Interviewer: The target is a eukaryotic EF-hand domain-containing protein, with this sequence: MGDVLNNDQIVELQEAFSLFDRDGDGCITVEELATVIRSLDQNPTEEELQDMITEVDSDGNGTIEFTEFLNLMAKKMKDTDAEEELKEAFKVFDKDQNGYISANELRHVMINLGEKLTDEEVEQMIKEADLDGDGQVNFDEFVKMMMNV

The starting minibinder is: GRRRELRRRIRELKEEFDRLFAEYRVILLAFGFLREILERQLRRSGGREARRIREEQRAVEREADRQVLEVLGKMWLVHYRIRKAERELARL

Computed backbone of the complex, before any changes:
């Protein structure tokens, strides 16, 4: 697949761009970028925000257009290994970085999602993913669960 | 009957799983964009400016982790519900 993106990838890129381009005018402005960064409890100066736009604004018009966004992200999509992405996602669950997801870690996630699962239900979720029966979910089991639905 | 109802539910859960997986990929793309911008900005910076950019990078990563955990947690829950419904169907 050289540098050509398929339709599904373009749709996903359009959806990602829309998270920034709130008014749907096809451009990410300083104000839209500021809104996103401030939602992360950061307080960038206007100069910092302008520098961020300048990093990707190839035509110098002070905004980031979808074409510029697409060009930037197409390189990353070409270089991305799906298994490596899931390995990074596994690390988010595995707070101890011990290579396994425990019932306690899963329970924490479910509570944060607002799900009222019993201890038995959490243990059953682990058991369904736990192919080798050790009571925890390793990377291979996690990947299999995510890819085989 | 009950069998048809379970098949319908399994189909709906699989559709929900697919929607969540697409949402996951969109999250990765959006935060990947922010990462790239900040990495480029950092390469041109030093001293106090670089320290502030690294703080912003950490904030981006914290939020990315939060959103990734949320969507993948939902996917795990849906997977479990699919498996549970499949076991019930097999008993009929």
């Amino acid at each position: 697949m050289g540098d050509v993106l398929n339709n599904d990838q373009i749709v996903e890129l359009q959806e990602a761009f829309s998270l920034f381009d709130r008014d749907g005018d096809g451009c990410i402005t300083v104000e839209e970028l500021a809104t996103v960064i401030r939602s992360l409890d950061q307080n960038p100066t206007e100069e910092e925000l302008q520098d961020m736009i300048t990093e990707v604004d190839s035509d110098g018009n002070g905004t980031i257009e979808f074409t510029e966004f697409l060009n930037l992200m197409a390189k990353k999509m070409k270089d991305t290994d799906a298994e490596e992405e899931l390995k990074e996602a596994f690390k988010v669950f595995d707070k101890d970085q011990n290579g396994y997801i425990s019932a306690n870690e899963l329970r924490h996630v479910m509570i944060n999602l607002g799900e009222k699962l019993t201890d038995e239900e959490v243990e059953q979720m682990i058991k369904e993913a736990d192919l080798d029966g050790d009571g925890q979910v390793n990377f291979d089991e996690f990947v299999k669960m995510m890819m085989n639905v | 009957g009950r069998r048809r109802e379970l098949r319908r539910r399994i189909r709906e859960l699989k559709e929900e799983f697919d929607r969540l997986f697409a949402e996951y990929r969109v999250i990765l793309l959006a935060f990947g964009f922010l990462r790239e911008i900040l990495e480029r900005q950092l390469r041109r910076s030093g001293g106090r400016e670089a320290r502030r950019i690294r703080e912003e990078q950490r904030a981006v990563e914290r939020e990315a982790d939060r959103q990734v955990l949320e969507v993948l947690g939902k996917m795990w829950l849906v997977h479990y519900r699919i498996r549970k419904a499949e076991r019930e169907l097999a008993r009929l």

Designer: The structures and binding effects described here are plausible, but all are predicted rather than measured.

Interviewer: What does Gly32Arg, in the binder's first helix, do?

Designer: It is predicted to impair binding, so the starting design remains our template. Glycine only grazes target Met73 and Lys76, and the arginine cannot be placed reliably. A long, positive side chain may be hard to fit beside that lysine.

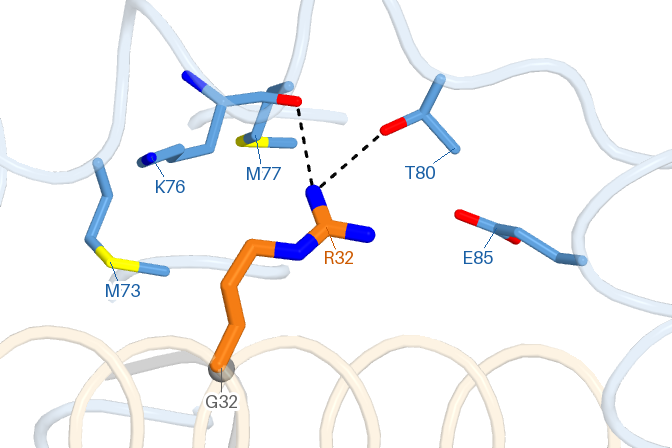
Gly32Arg near target Met73, Lys76 and Met77, with the old residue gray, the new one orange and target residues blue. These views use one predicted model apiece and draw its polar contacts as dashes; a bond that most other predictions lack is treated as absent in the text.

Interviewer: And Glu56Tyr, in the second helix?

Designer: That is predicted to improve binding. The glutamate rests on target Gln42 but lies close to Glu48, another negative charge. Tyrosine keeps Gln42, packs against target Pro44, Glu48 and Met52, and hydrogen-bonds to Glu48. Binder Leu38 also reaches Met52. Exchanging repulsion for packing and a hydrogen bond probably explains the gain, and Tyr56 joins the template.

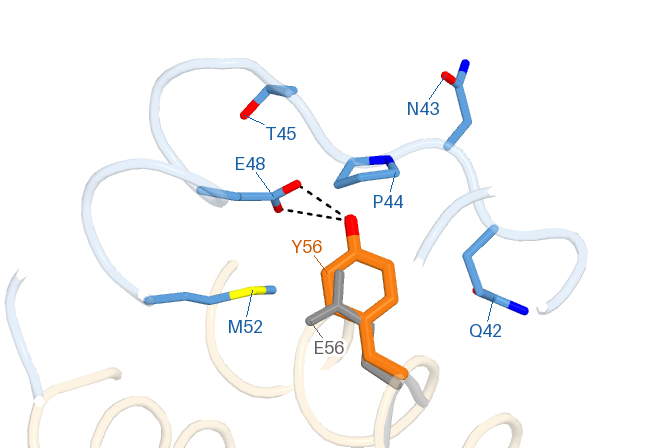
Glu56Tyr with target Gln42, Pro44, Glu48 and Met52.

Interviewer: How does Tyr24Phe fare in the first helix?

Designer: It is predicted to be tolerated, without benefit, so tyrosine stays. Both rings contact target Leu86 and Ala89, and phenylalanine adds Glu85, while contacts elsewhere come and go. The hydroxyl seems dispensable in this template.

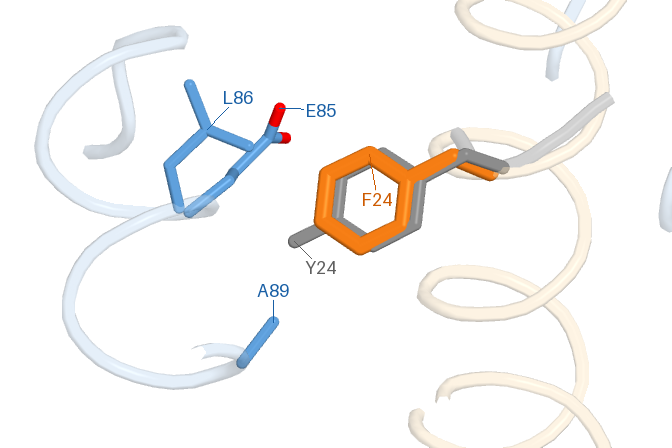
Tyr24Phe with target Glu85, Leu86 and Ala89.

Interviewer: What about Phe33Val, further along that helix?

Designer: It is predicted to be severely damaging and is dropped. Phenylalanine fills a hydrophobic pocket formed by target Phe20, Ile28, Ile64, Phe69, Leu72 and Met73. Valine no longer reaches Phe20, Ile28 or Ile64, probably leaving a cavity. Binder Gln41 also loses its hydrogen bond to the backbone of target Glu48.

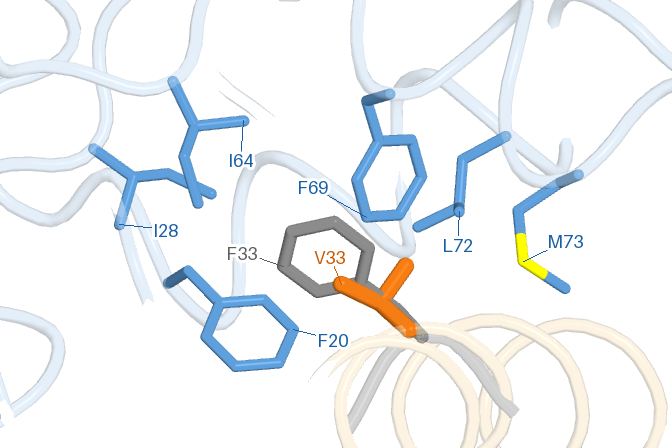
Phe33Val among target Phe20, Ile28, Ile64, Phe69, Leu72 and Met73.

Interviewer: The next step is Leu69Met, in the second helix. What happens?

Designer: Predicted binding is about the same, and leucine is kept. Methionine holds on to target Val92 and Val109 but gives up Phe93, which suggests that this particular contact matters little.

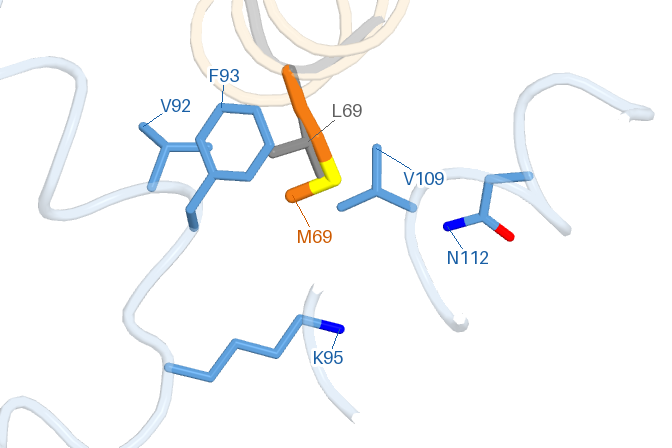
Leu69Met with target Val92, Phe93 and Val109.

Interviewer: And Lys14Tyr, early in the first helix?

Designer: It is predicted to be neutral, so the template stands. Lysine just brushes Val149 at the target's end, and tyrosine finds no lasting partner. An aromatic ring apparently has little to offer at this edge.

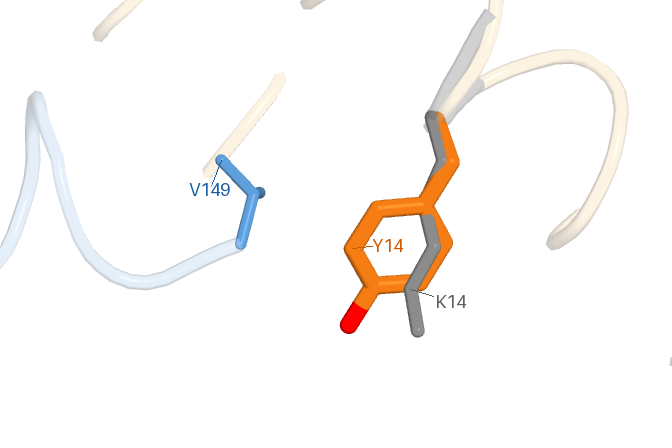
Lys14Tyr near target Val149.

Interviewer: What comes of Glu70Ser, in the second helix?

Designer: Binding is predicted to stay much as it is, and glutamate remains. It lies against target Leu113, which the shorter serine scarcely reaches, so that packing seems to contribute little.

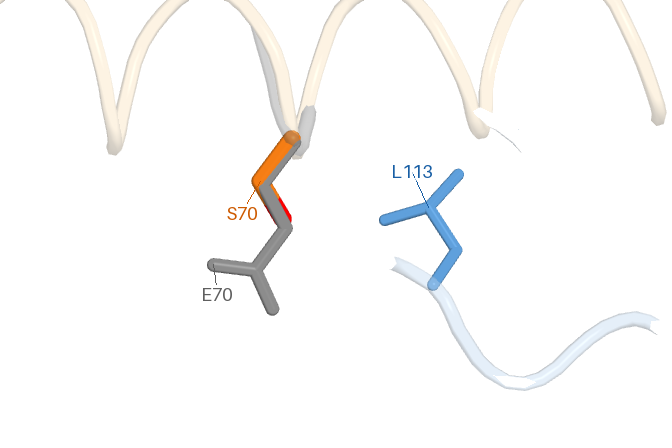
Glu70Ser beside target Leu113.

Interviewer: Back at binder position 69, what does Leu69Ile do?

Designer: It is predicted to be tolerated but is not adopted. Like methionine, isoleucine keeps target Val92 and Val109 and loses Phe93. This patch appears to accept hydrophobic side chains of similar size and different shape.

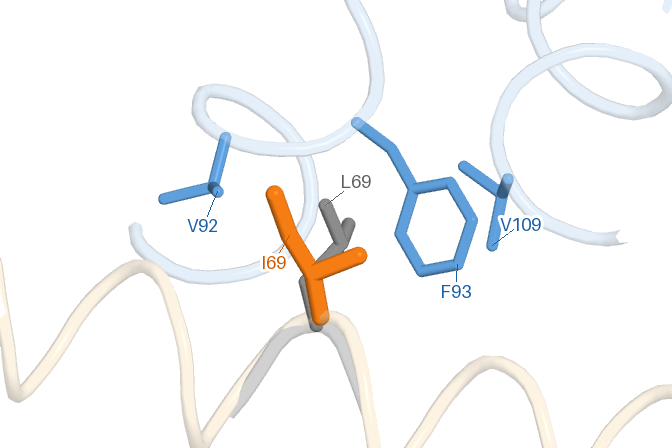
Leu69Ile with target Val92, Phe93 and Val109.

Interviewer: How about Val26Phe, in the first helix?

Designer: That design is predicted to bind worse, so valine stays. Valine sits against target Glu12, Glu15 and Ala16, whereas phenylalanine trades Glu12 for Leu19. Elsewhere, binder Arg25 gains a salt bridge to target Glu85, and binder Gln41 loses its hydrogen bond to the target backbone. The ring may be too bulky to sit comfortably against this target helix.

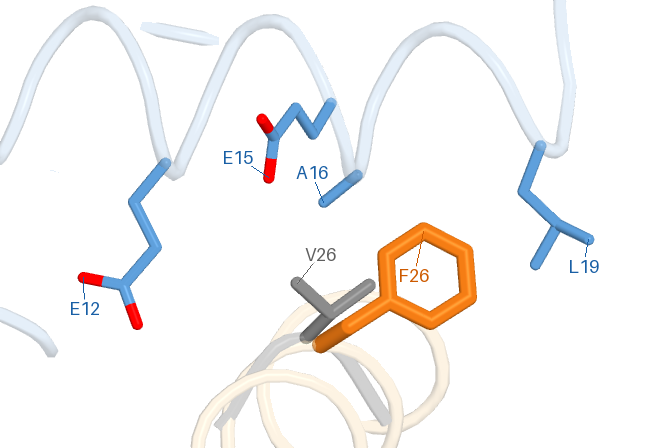
Val26Phe with target Glu12, Glu15, Ala16 and Leu19.

Interviewer: Val68Asp puts a charge on the second helix. What follows?

Designer: Little change in binding is predicted, and valine is retained. Either residue contacts target Ala89. Burying a charge is usually costly, so this position may be partly open to water.

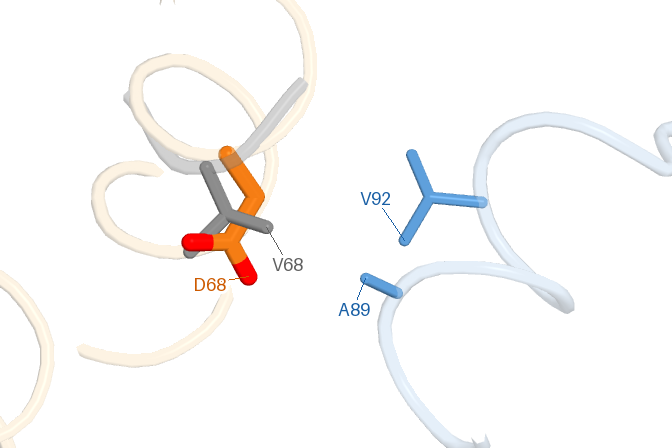
Val68Asp with target Ala89 and Val92.

Interviewer: And Tyr80His, later in that helix?

Designer: This substitution is predicted to be advantageous and enters the template. Histidine preserves tyrosine's packing against target Gln124, Met125 and Glu128, and adds a hydrogen bond to Glu128. The smaller ring probably puts a donor at a suitable distance from the carboxylate. The gain comes even though binder Arg81 loses its salt bridge to target Glu115.

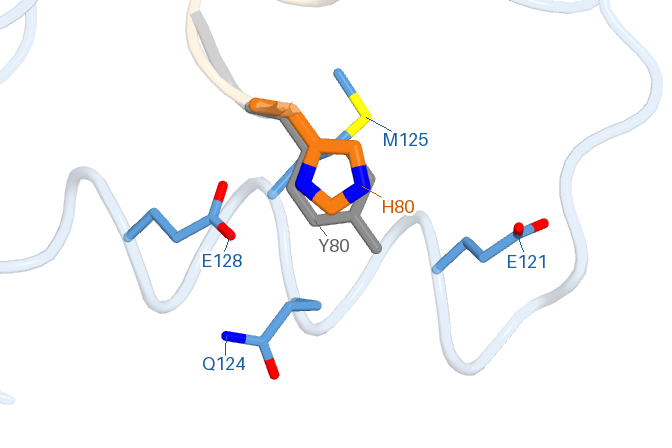
Tyr80His with target Gln124, Met125 and Glu128.

Interviewer: What does Glu55Asp do in the binder's second helix?

Designer: It is predicted to make no real difference and is left out. Both acids only skim target Gln42, so shortening the side chain has little to disturb.

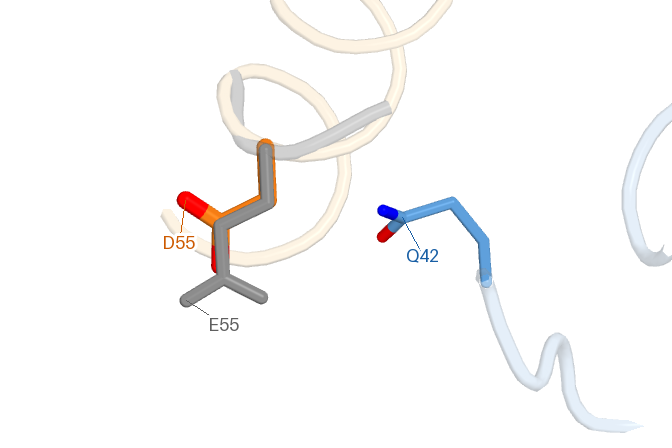
Binder Glu55Asp near target Gln42.

Interviewer: And His79Phe, next to the new histidine?

Designer: The design is predicted to bind about as well, so His79 stays. Phenylalanine keeps target Met145 and Val149 and adds Glu128, while binder Trp76 loses touch with target Phe142. Either ring seems to serve here.

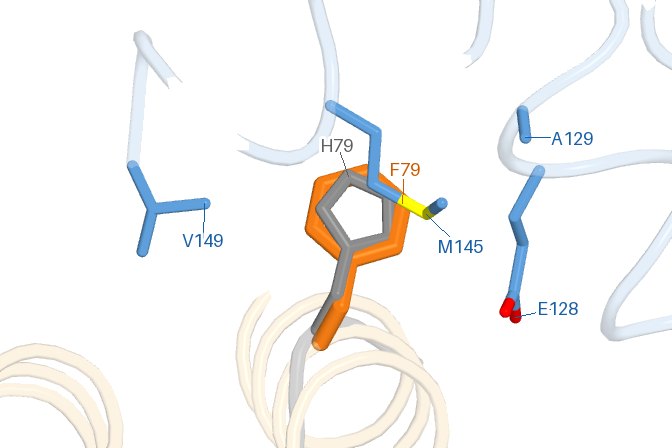
His79Phe with target Glu128, Met145 and Val149.

Interviewer: What happens with Leu72Gly, in the middle of the binder's second helix?

Designer: It is predicted to improve binding and is carried forward. Leucine packs against target Ala89, Phe93 and Met146, while glycine has only glancing contact with Phe93 and Met146. On the first helix, binder Phe21 gains target Leu86, and binder Tyr24 gains target Glu85 and a hydrogen bond to the Ala89 backbone. Binder Trp76 loses its hydrogen bond to the backbone of target Met125.

Removing bulk may let the first helix settle closer. But glycine sacrifices packing and usually destabilizes helices, so the contacts do not fully explain this result.

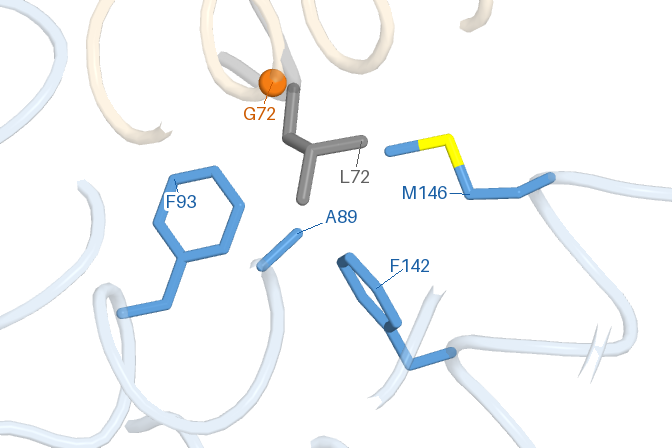
Binder Leu72Gly with target Ala89, Phe93, Phe142 and Met146.

Interviewer: How does Arg44Leu fare, near the end of the first helix?

Designer: It is predicted to be tolerated, with no gain, and arginine remains. Leucine still leans on target Glu55 but cannot form arginine's salt bridge with it. Such bridges often add little where water competes for the charges, as may happen here.

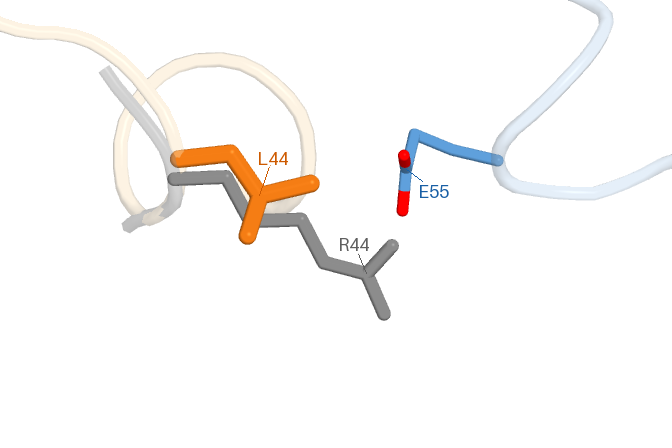
Arg44Leu beside target Glu55.

Interviewer: And Arg52Leu, early in the second helix?

Designer: Predicted binding hardly moves, so the template is unchanged. Arginine packs and pairs its charge with target Glu48, and hydrogen-bonds to the backbone of target Asn43. Leucine keeps only a faint contact with Glu48, suggesting that those interactions are dispensable.

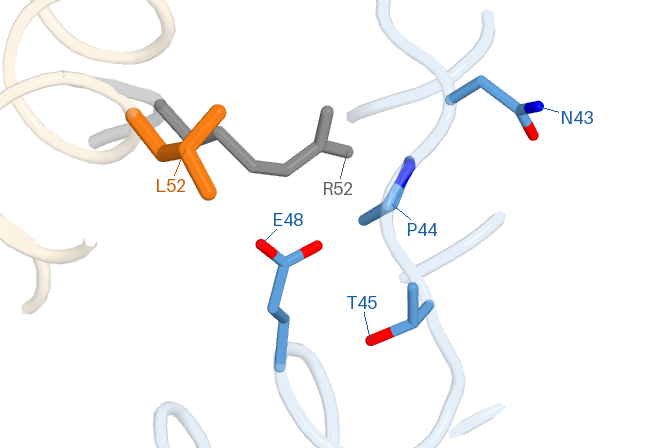
Arg52Leu with target Asn43 and Glu48.

Interviewer: What about Leu38Ala, in the first helix?

Designer: It is predicted to be neutral and is not kept. Alanine loses leucine's contact with target Met52. Binder Tyr56 shifts from target Gln42 and Pro44 to target Ile37, and the binder's own Ile37 picks up target Glu55. This rearrangement may make up for the loss.

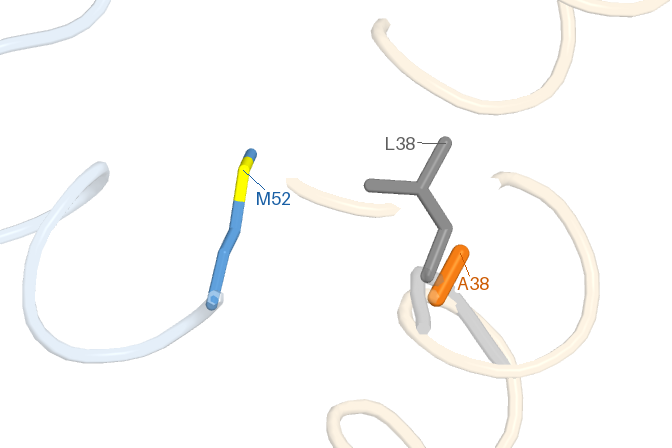
Leu38Ala near target Met52.

Interviewer: Which design comes out best overall?

Designer: The one carrying Glu56Tyr/Leu72Gly/Tyr80His, which is predicted to bind far better than the start, with a confidently modelled interface. Its sequence is: GRRRELRRRIRELKEEFDRLFAEYRVILLAFGFLREILERQLRRSGGREARRIREYQRAVEREADRQVLEVGGKMWLVHHRIRKAERELARL

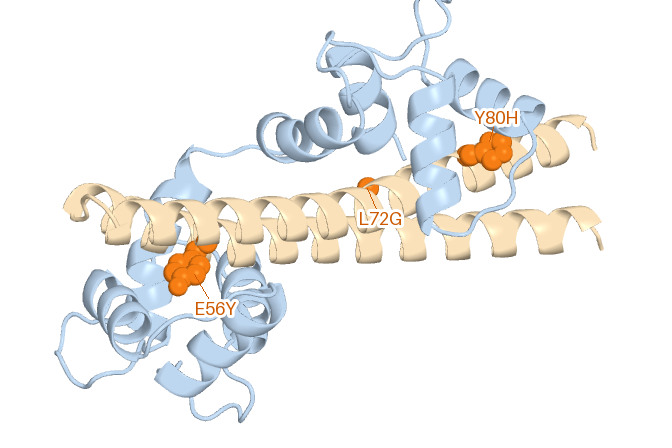
The final complex, with the target pale blue, the binder pale orange and Glu56Tyr/Leu72Gly/Tyr80His as orange spheres.

Interviewer: So what does this target want from a binder?

Designer: The predictions favor large aromatic anchors in its hydrophobic pockets. Binder Phe33 fills one, where valine is a poor replacement. Binder Trp76 fills another, around target Phe93, Leu106, Met125 and Met145, though no substitution tests it. Beside the target's acids, the predictions favor rings that both pack and donate a hydrogen bond: binder Tyr56 at target Glu48, and binder His80 at target Glu128.

Elsewhere on the binder, they favor a compact side chain at 26, a medium hydrophobic one at 69 and, in this setting, glycine over leucine at 72. Positions 14, 44, 52, 55 and 70 each accept the change tried, even when it removes a salt bridge. The things to avoid are shrinking the anchor at 33, a bulky ring at 26, arginine at 32 and a negative charge at 56.